# Reading a helical face of ATP synthase subunit delta, one substitution at a time

A lone histidine stands out on the helical surface this binder covers. It can hydrogen-bond as well as pack, and it sits beside a greasy patch and a cluster of positive charge. The target is ATP synthase subunit delta from Peptococcus, part of the stalk that joins the two halves of the enzyme. The binder is a 65-residue minibinder that lays its first helix across the site, with a loop and a second helix completing the contact. All structures here are modeled, and all effects on binding are computed estimates that no experiment has yet tested.

Target sequence: MRDMKLAKRYAQALMSLSDKAEEREAVAQDFELVIDTFHKNEELSAVYTGVQFSNVDKKAVVRKIFDDTISTEMLHFLLLLVDKSRTAYIFDIYAAFQQLMDEMRGIVDMTLETAFALDDASFERVREHLSQASGKNVRLSVTVNPELICGVKVRYGDYIIDSSVKARLEALRATMVQGHKQTEVRDN

Starting binder sequence: NLGKMGKKELKEEKKRQQFLKSFRVNLKLYSKLAELDIEEGDKDDEKFYRNAIIRAKANKIAYVQ

Here is the predicted structure of the unmutated complex.
């Protein structure tokens, strides 16, 4: 719990460097490049995050690898994490930063449970309807549950019951609910 | 940024401008962390952030005139 708050605070500090959406997207691209580089180069990641390496060594490696490839903003954020002894949190900070970016982009994750697999066209049609109904950019995941009676359930990150989604997906089946709707209530 | 400079002086001025940009980035980062009260652990760093912010505001006024 406390470590997640720490990661979010560093992600907020990085986010605060940019006033415009375009600038924030550029920083996000730089951060992704850094993270991809660490995933592809385990030795580099071990040096940056390891407690056995000095701050001078960590900074030298960061500058050698990234000085010409990422923005001044992202570079100095990486150096700040060295100075604060928080390099071990870099992946948690990235996850928190991506969460903040999703919020600014209006992206929400939704899980759709269906009785049957969806083809690509049906998947996209459902995603568009959910996006229109929620007013957000939906990032849709589908799981198949053959035990579903109605064939469709929708889960939100914060659980929300939304009969308009059911109506759009099932069209005109609301009258069959007979005074009650199939409602799923879960903590996310 | 006044008159013609030699090749060496232009290279040095570019380095100074890059340093000033990096200094402004660091001031923004340290200022935001101090505002967010991330951790108490470095009282000397907090004083440094506060003084750096004061100096950056003074320099900003000079630049905008």

The histidine is the target's His76, which the binder's Asn26 hydrogen-bonds. Next to it, the binder's Leu29 and Leu33 cover the target's Ala13, Leu17, Phe77 and Leu80. Further along, the binder's Leu36 rests on the target's Arg9. Each step below applies its substitutions to the incumbent, the best design so far.

## Step 1: A56L

Ala56 lies on the binder's second helix and has no steady contact with the target. The substitution puts a larger hydrophobic side chain there.

Predicted binding is greatly improved, and A56L is carried forward. Leu56 does not touch the target either, so its own contacts explain nothing. Elsewhere, the binder's Ser22 now hydrogen-bonds His76 and its Asp37 forms a salt bridge with Arg9, while Glu39 loses its salt bridge with the target's Arg86. Perhaps the bulkier side chain steadies the binder itself, though the contacts cannot show this.

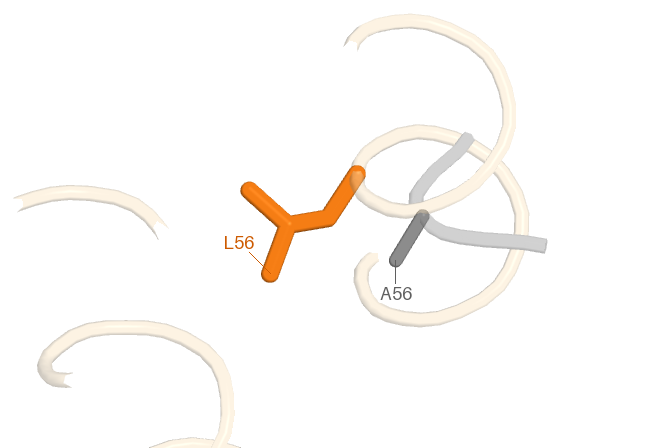
Close-up of A56L, with the old side chain in gray, the new one in orange and the old binder laid onto the new pose; no target residue, which would be blue, is close enough to be drawn. Each close-up shows one of several predicted models, with close polar atoms joined by dashes; the text follows the consensus of the predictions, so the two can differ.

## Step 2: K28R, L36F, D37K, F48L

In the incumbent, the binder's Lys28 packs on Leu17, Leu36 packs on Arg9, Asp37 pairs with Arg9, and Phe48 on the second helix packs on the target's Asp83 and Lys84.

The modelled interaction gets much weaker, and the incumbent stays. Arg28 actually gains contacts, a salt bridge with the target's Asp19 and a hydrogen bond to the backbone of Ser16, and Phe36 reaches Gln12 as well as Arg9. But Lys37 has no steady contact, and Leu48 only grazes Lys84. One likely contributor is D37K, which swaps an attractive charge near Arg9 for a repulsive one, though the four changes are not separated.

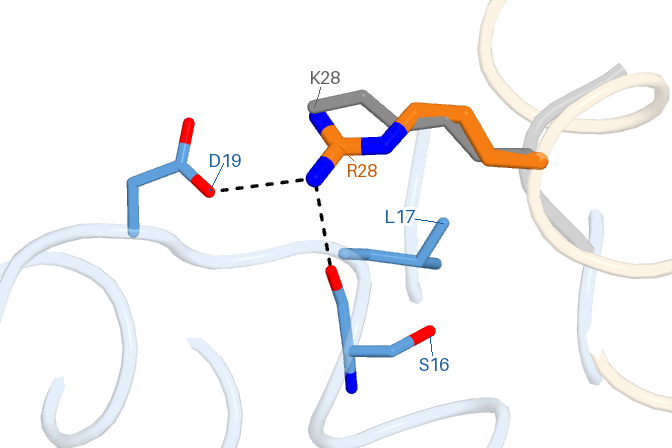
Close-up of K28R, with the target's Ser16, Leu17 and Asp19.

## Step 3: L33F, D37E, D45E

The binder's Leu33 packs on Tyr10, Ala13 and Leu80. Asp37 pairs with Arg9, and Asp45, on the second helix, pairs with Lys84 and Arg86.

This combination is predicted to destabilize the complex severely, so none of it is kept. Phe33 touches the same three residues as leucine did, and Glu37 keeps its salt bridge. Glu45 keeps Lys84 but loses Arg86, and the binder's Asp42 lets go of Arg9. The lost charge pairs may account for part of the drop.

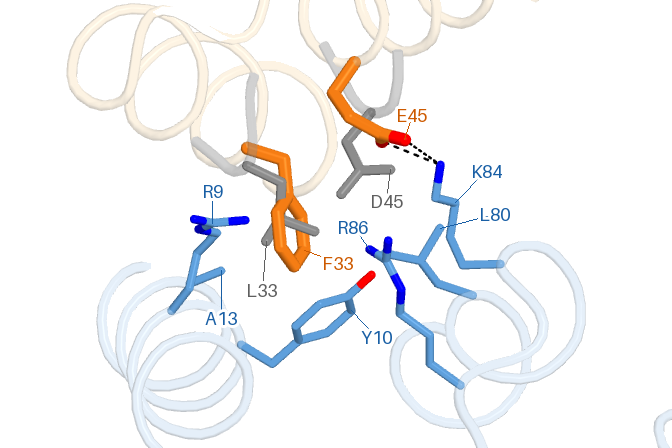
Close-up of L33F and D45E, with the target's Arg9, Tyr10, Ala13, Leu80, Lys84 and Arg86.

## Step 4: L29I, K32R, L36F

Leu29 is the binder's most buried-looking contact, set against Ala13, Leu17, Phe77 and Leu80. Lys32 packs on Ala13 and Ser16, and Leu36 on Arg9.

The variant is expected to be a far weaker binder, and the incumbent holds. The model does not settle on a trustworthy placement, so new contacts cannot be read. Isoleucine is as hydrophobic as leucine but branches differently, which may suit this patch less well; the other two changes could matter just as much.

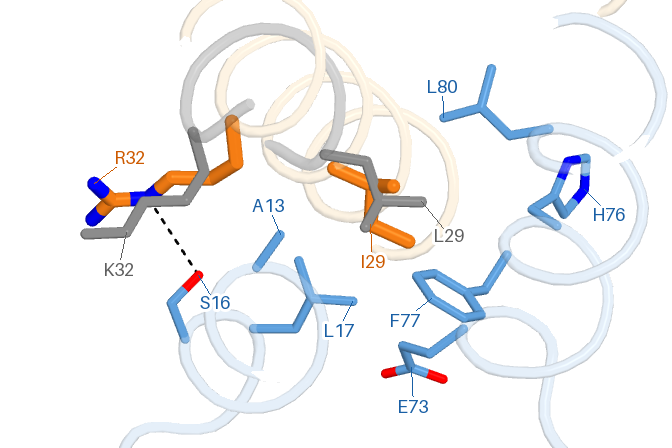
Close-up of L29I and K32R, with the target's Ala13, Ser16, Leu17, Glu73, His76, Phe77 and Leu80.

## Step 5: Q18N, S22I, D37L, Y49N

Gln18 has no steady contact. Ser22 hydrogen-bonds and packs on His76, Asp37 pairs with Arg9, and Tyr49 on the second helix hydrogen-bonds Tyr10 while packing on Leu80 and Lys84.

Predicted binding is reduced, and the four substitutions are dropped. Ile22 still packs on His76 but cannot hydrogen-bond it through its side chain. Leu37 packs on Arg9 without a charge to offer, and Asn49 swaps the tyrosine's contacts for a hydrogen bond to Lys84. The loss of polar and charged partners is a reasonable suspect.

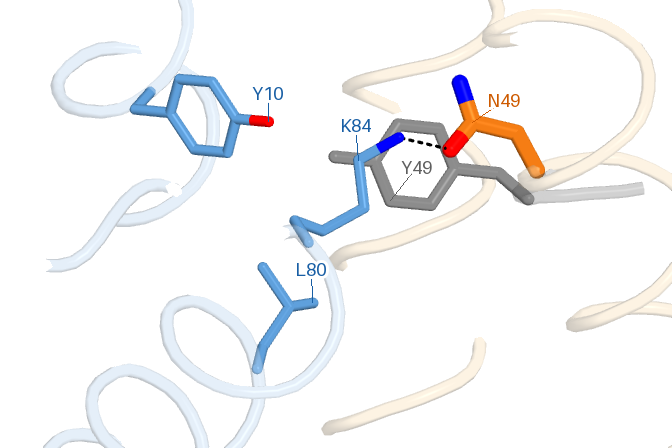
Close-up of Y49N, with the target's Tyr10, Leu80 and Lys84.

## Step 6: M5K, K11R, E12K, N26S

Met5, Lys11 and Glu12 all lie away from the target. Asn26 both hydrogen-bonds and packs on His76.

The modelled interaction gets much weaker, leaving the incumbent in place. The three outlying positions still touch nothing. Ser26 keeps the hydrogen bond but no longer packs on His76, as might be expected of a smaller side chain. That may contribute, but the set cannot prove it.

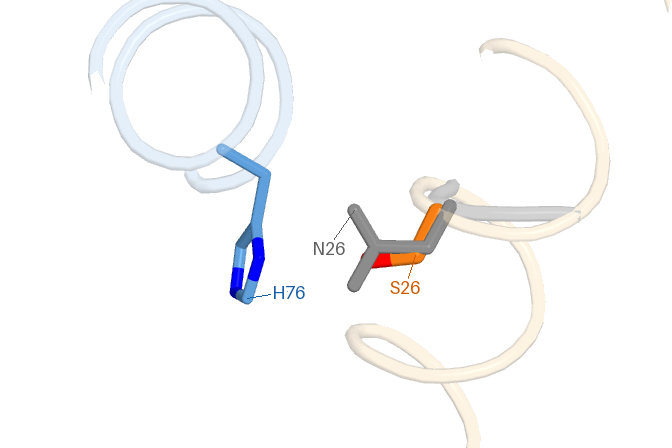
Close-up of N26S, with the target's His76.

## Step 7: N26S, L29R, D42P

N26S returns with new company. Leu29 sits on the hydrophobic patch, and Asp42, in the loop, pairs with the target's Arg2 and Arg9.

Again the complex is predicted to be strongly destabilized, and the incumbent is unchanged. No reliable pose emerges, so the fate of each contact is unknown. Arginine's charge is a poor match for the patch around Leu17, Phe77 and Leu80, which is one plausible cause among three.

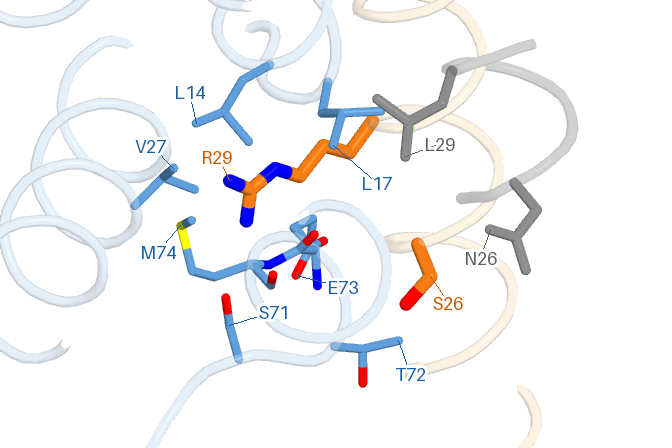
Close-up of L29R and N26S, with the variant laid onto the earlier design's pose and the target's Leu14, Leu17, Val27, Ser71, Thr72, Glu73 and Met74 drawn.

## Step 8: N1P

Asn1 is the binder's first residue, in a flexible-looking stretch with no steady target contact.

Predicted binding is essentially unchanged, and the incumbent stays. Pro1 makes no steady contact either, which fits a position remote from the interface.

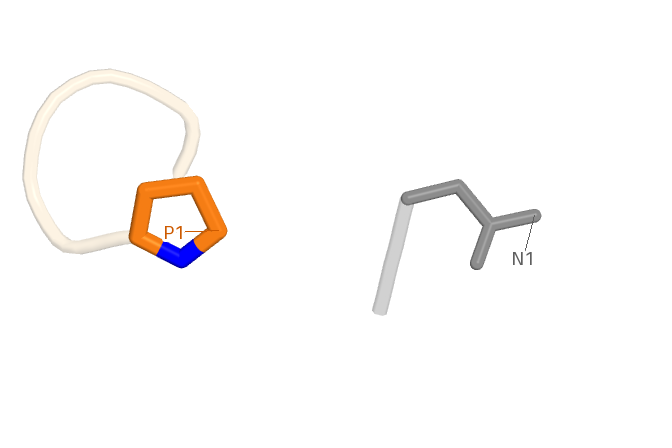
Close-up of N1P, with the old binder laid onto the new pose; no target residue is close enough to be drawn.

## Step 9: K21R, L33F, E40P

Lys21 packs on the target's Thr72, Leu33 on Tyr10, Ala13 and Leu80, and Glu40, near the end of the first helix, on Arg9.

The result is expected to be a far weaker binder, and nothing is carried forward. The model offers no dependable arrangement to inspect. Proline tends to disrupt helices and also removes the acid at position 40, so E40P is a natural suspect, though not an isolated one.

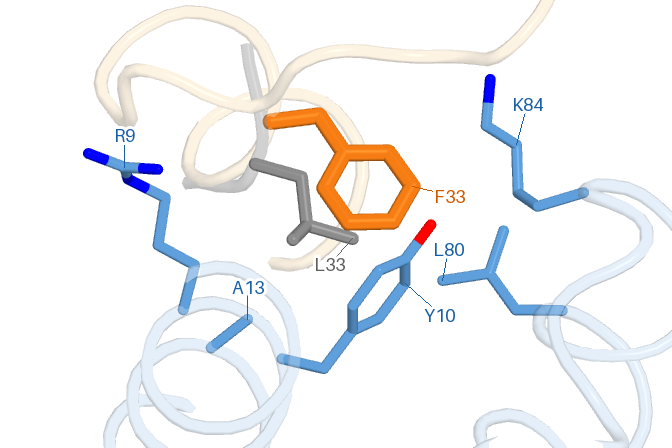
Close-up of L33F, with the target's Arg9, Tyr10, Ala13, Leu80 and Lys84.

## Step 10: K21Q, K28I, L33Y, D42E

Lys21 packs on Thr72, Lys28 on Leu17, and Leu33 on its trio of Tyr10, Ala13 and Leu80. Asp42 pairs with Arg2 and Arg9.

Predicted binding is sharply reduced, and the incumbent survives. With no confident placement, the new contacts remain unknown. Tyrosine is larger than leucine and may crowd position 33, but three other changes accompany it.

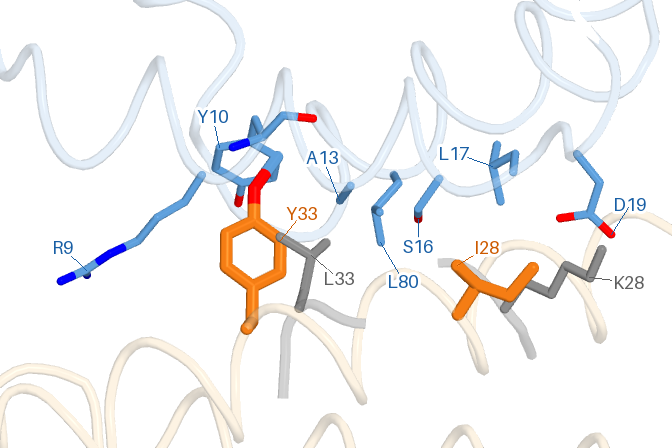
Close-up of L33Y and K28I, with the target's Arg9, Tyr10, Ala13, Ser16, Leu17, Asp19 and Leu80.

## Step 11: N26Q

Asn26 appears here alone, with its hydrogen bond to His76 and its packing against the same ring.

This single substitution is predicted to destabilize the complex greatly, so asparagine stays. Gln26 still packs on His76 but loses the hydrogen bond. It carries the same amide group on a longer side chain, so length is the likely problem.

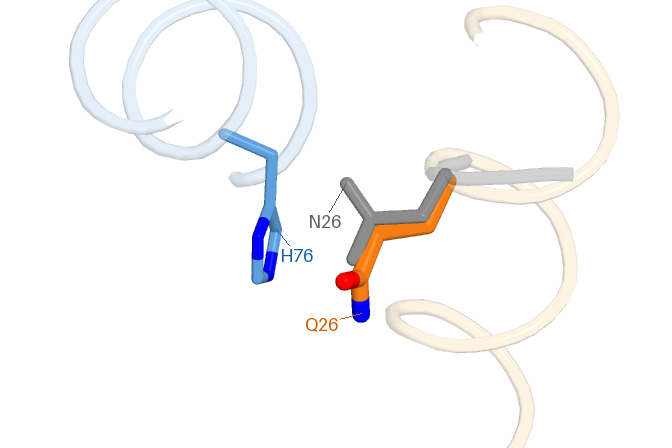
Close-up of N26Q, with the target's His76.

## Step 12: N1P, L20F, S22D, D44E

Asn1, Leu20 and Asp44 have no steady target contact. Ser22 hydrogen-bonds and packs on His76.

The modelled interaction gets stronger, and all four substitutions join the incumbent. Asp22 keeps both contacts with His76, and an acid is a sensible neighbor for a histidine. Since N1P alone changes nothing, the gain probably involves the other three, but their shares are unresolved.

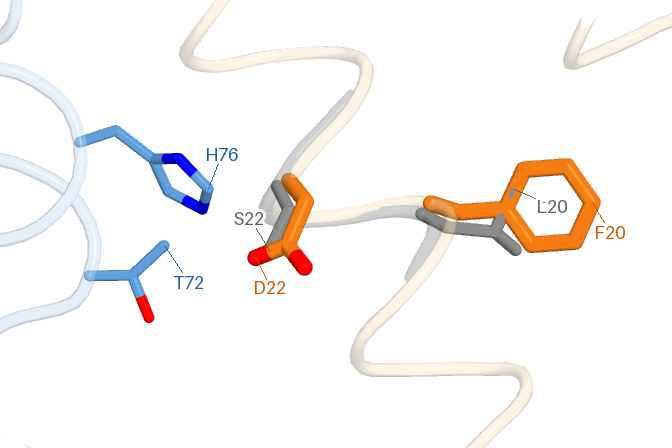
Close-up of S22D and L20F, with the target's Thr72 and His76.

## Step 13: Y30F, D37T, N59K

Tyr30 packs on Leu80, Asp37 pairs with Arg9, and Asn59 on the second helix touches nothing on the target.

The variant is expected to be a stronger binder, and all three substitutions are kept. Phe30 still packs on Leu80, while Thr37 packs on Arg9 without a salt bridge. The binder's Glu40 and Asp45 now form salt bridges with Arg9, which may make up for the lost aspartate. Lys59 has no steady contact.

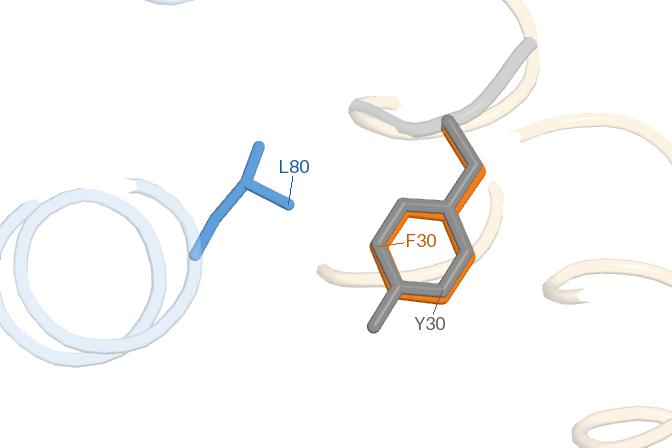
Close-up of Y30F, with the target's Leu80.

## Step 14: E40K

Glu40 now packs on the target's Lys5 and forms a salt bridge with Arg9.

Predicted binding is reduced, and glutamate remains. Lys40 only skims Arg9, and Asp42 no longer packs there. Placing a positive charge beside Lys5 and Arg9 likely replaces attraction with repulsion.

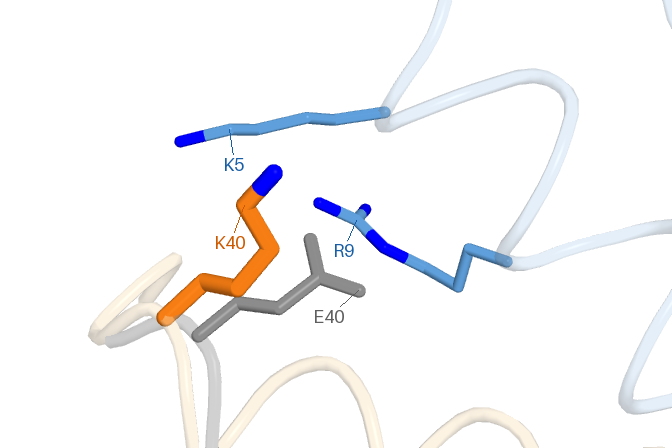
Close-up of E40K, with the target's Lys5 and Arg9.

## Step 15: F30L

Phe30, introduced two steps earlier, packs on Leu80.

Predicted binding holds level, and the incumbent keeps its phenylalanine. Leu30 touches Leu80 only lightly, and Lys28 loses its hydrogen bond to the backbone of Leu17. These losses would suggest a weaker binder, so the contacts do not explain the result. Both side chains are hydrophobic, which may be all this position needs.

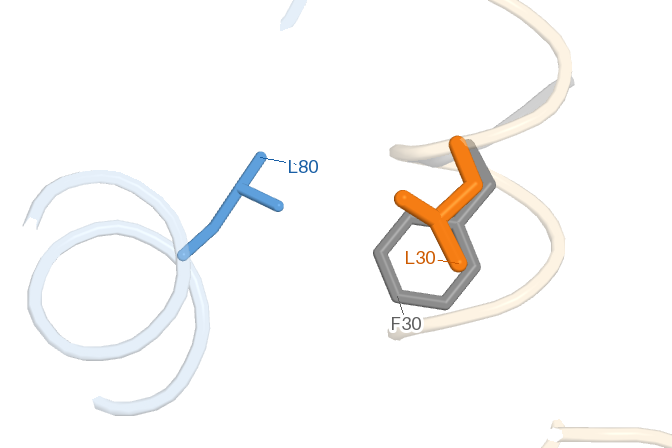
Close-up of F30L, with the target's Leu80.

## The final design

The best design is the one reached with Y30F, D37T and N59K. It also carries A56L, N1P, L20F, S22D and D44E, and it is predicted to bind far better than the starting binder.

Final binder sequence: PLGKMGKKELKEEKKRQQFFKDFRVNLKLFSKLAELTIEEGDKEDEKFYRNAIIRLKAKKIAYVQ

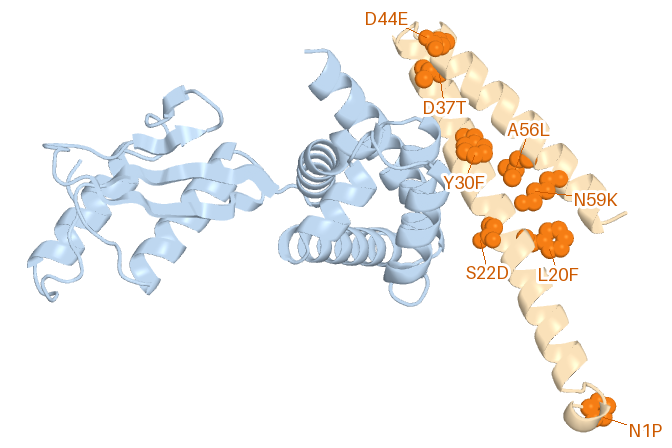
The whole final complex, with the target in pale blue, the binder in pale orange and the side chains that differ from the start as orange spheres.

## What this target wants from a binder

The predictions favor a first helix that changes character along its length. Facing His76, they favor asparagine at position 26: glutamine fails there on its own, and serine appears only in failing sets. Position 22 seems to suit a small polar or acidic side chain that can hydrogen-bond the histidine, though its substitutions were never tested alone.

Over Ala13, Leu17, Phe77 and Leu80, the predictions favor leucine at 29 and 33. Isoleucine and arginine at 29, and phenylalanine and tyrosine at 33, all occur in much weaker combinations, so the preference is consistent but not isolated. Position 30 is more forgiving, taking phenylalanine or leucine against Leu80.

Around Lys5, Arg9, Lys84 and Arg86, the binder should offer acids. Glutamate at 40 has the clearest support, since lysine there weakens predicted binding by itself. Aspartates at 42 and 45 look useful, with less certainty. Position 37 need not be acidic when other acids reach Arg9, as threonine sits there in the best design.

Residues off the interface count too: leucine at 56 brings a large predicted gain without touching the target. The main things to avoid are added positive charge near Arg9, charge on the hydrophobic patch, and any change to Asn26 that gives up its hydrogen bond or its packing on His76.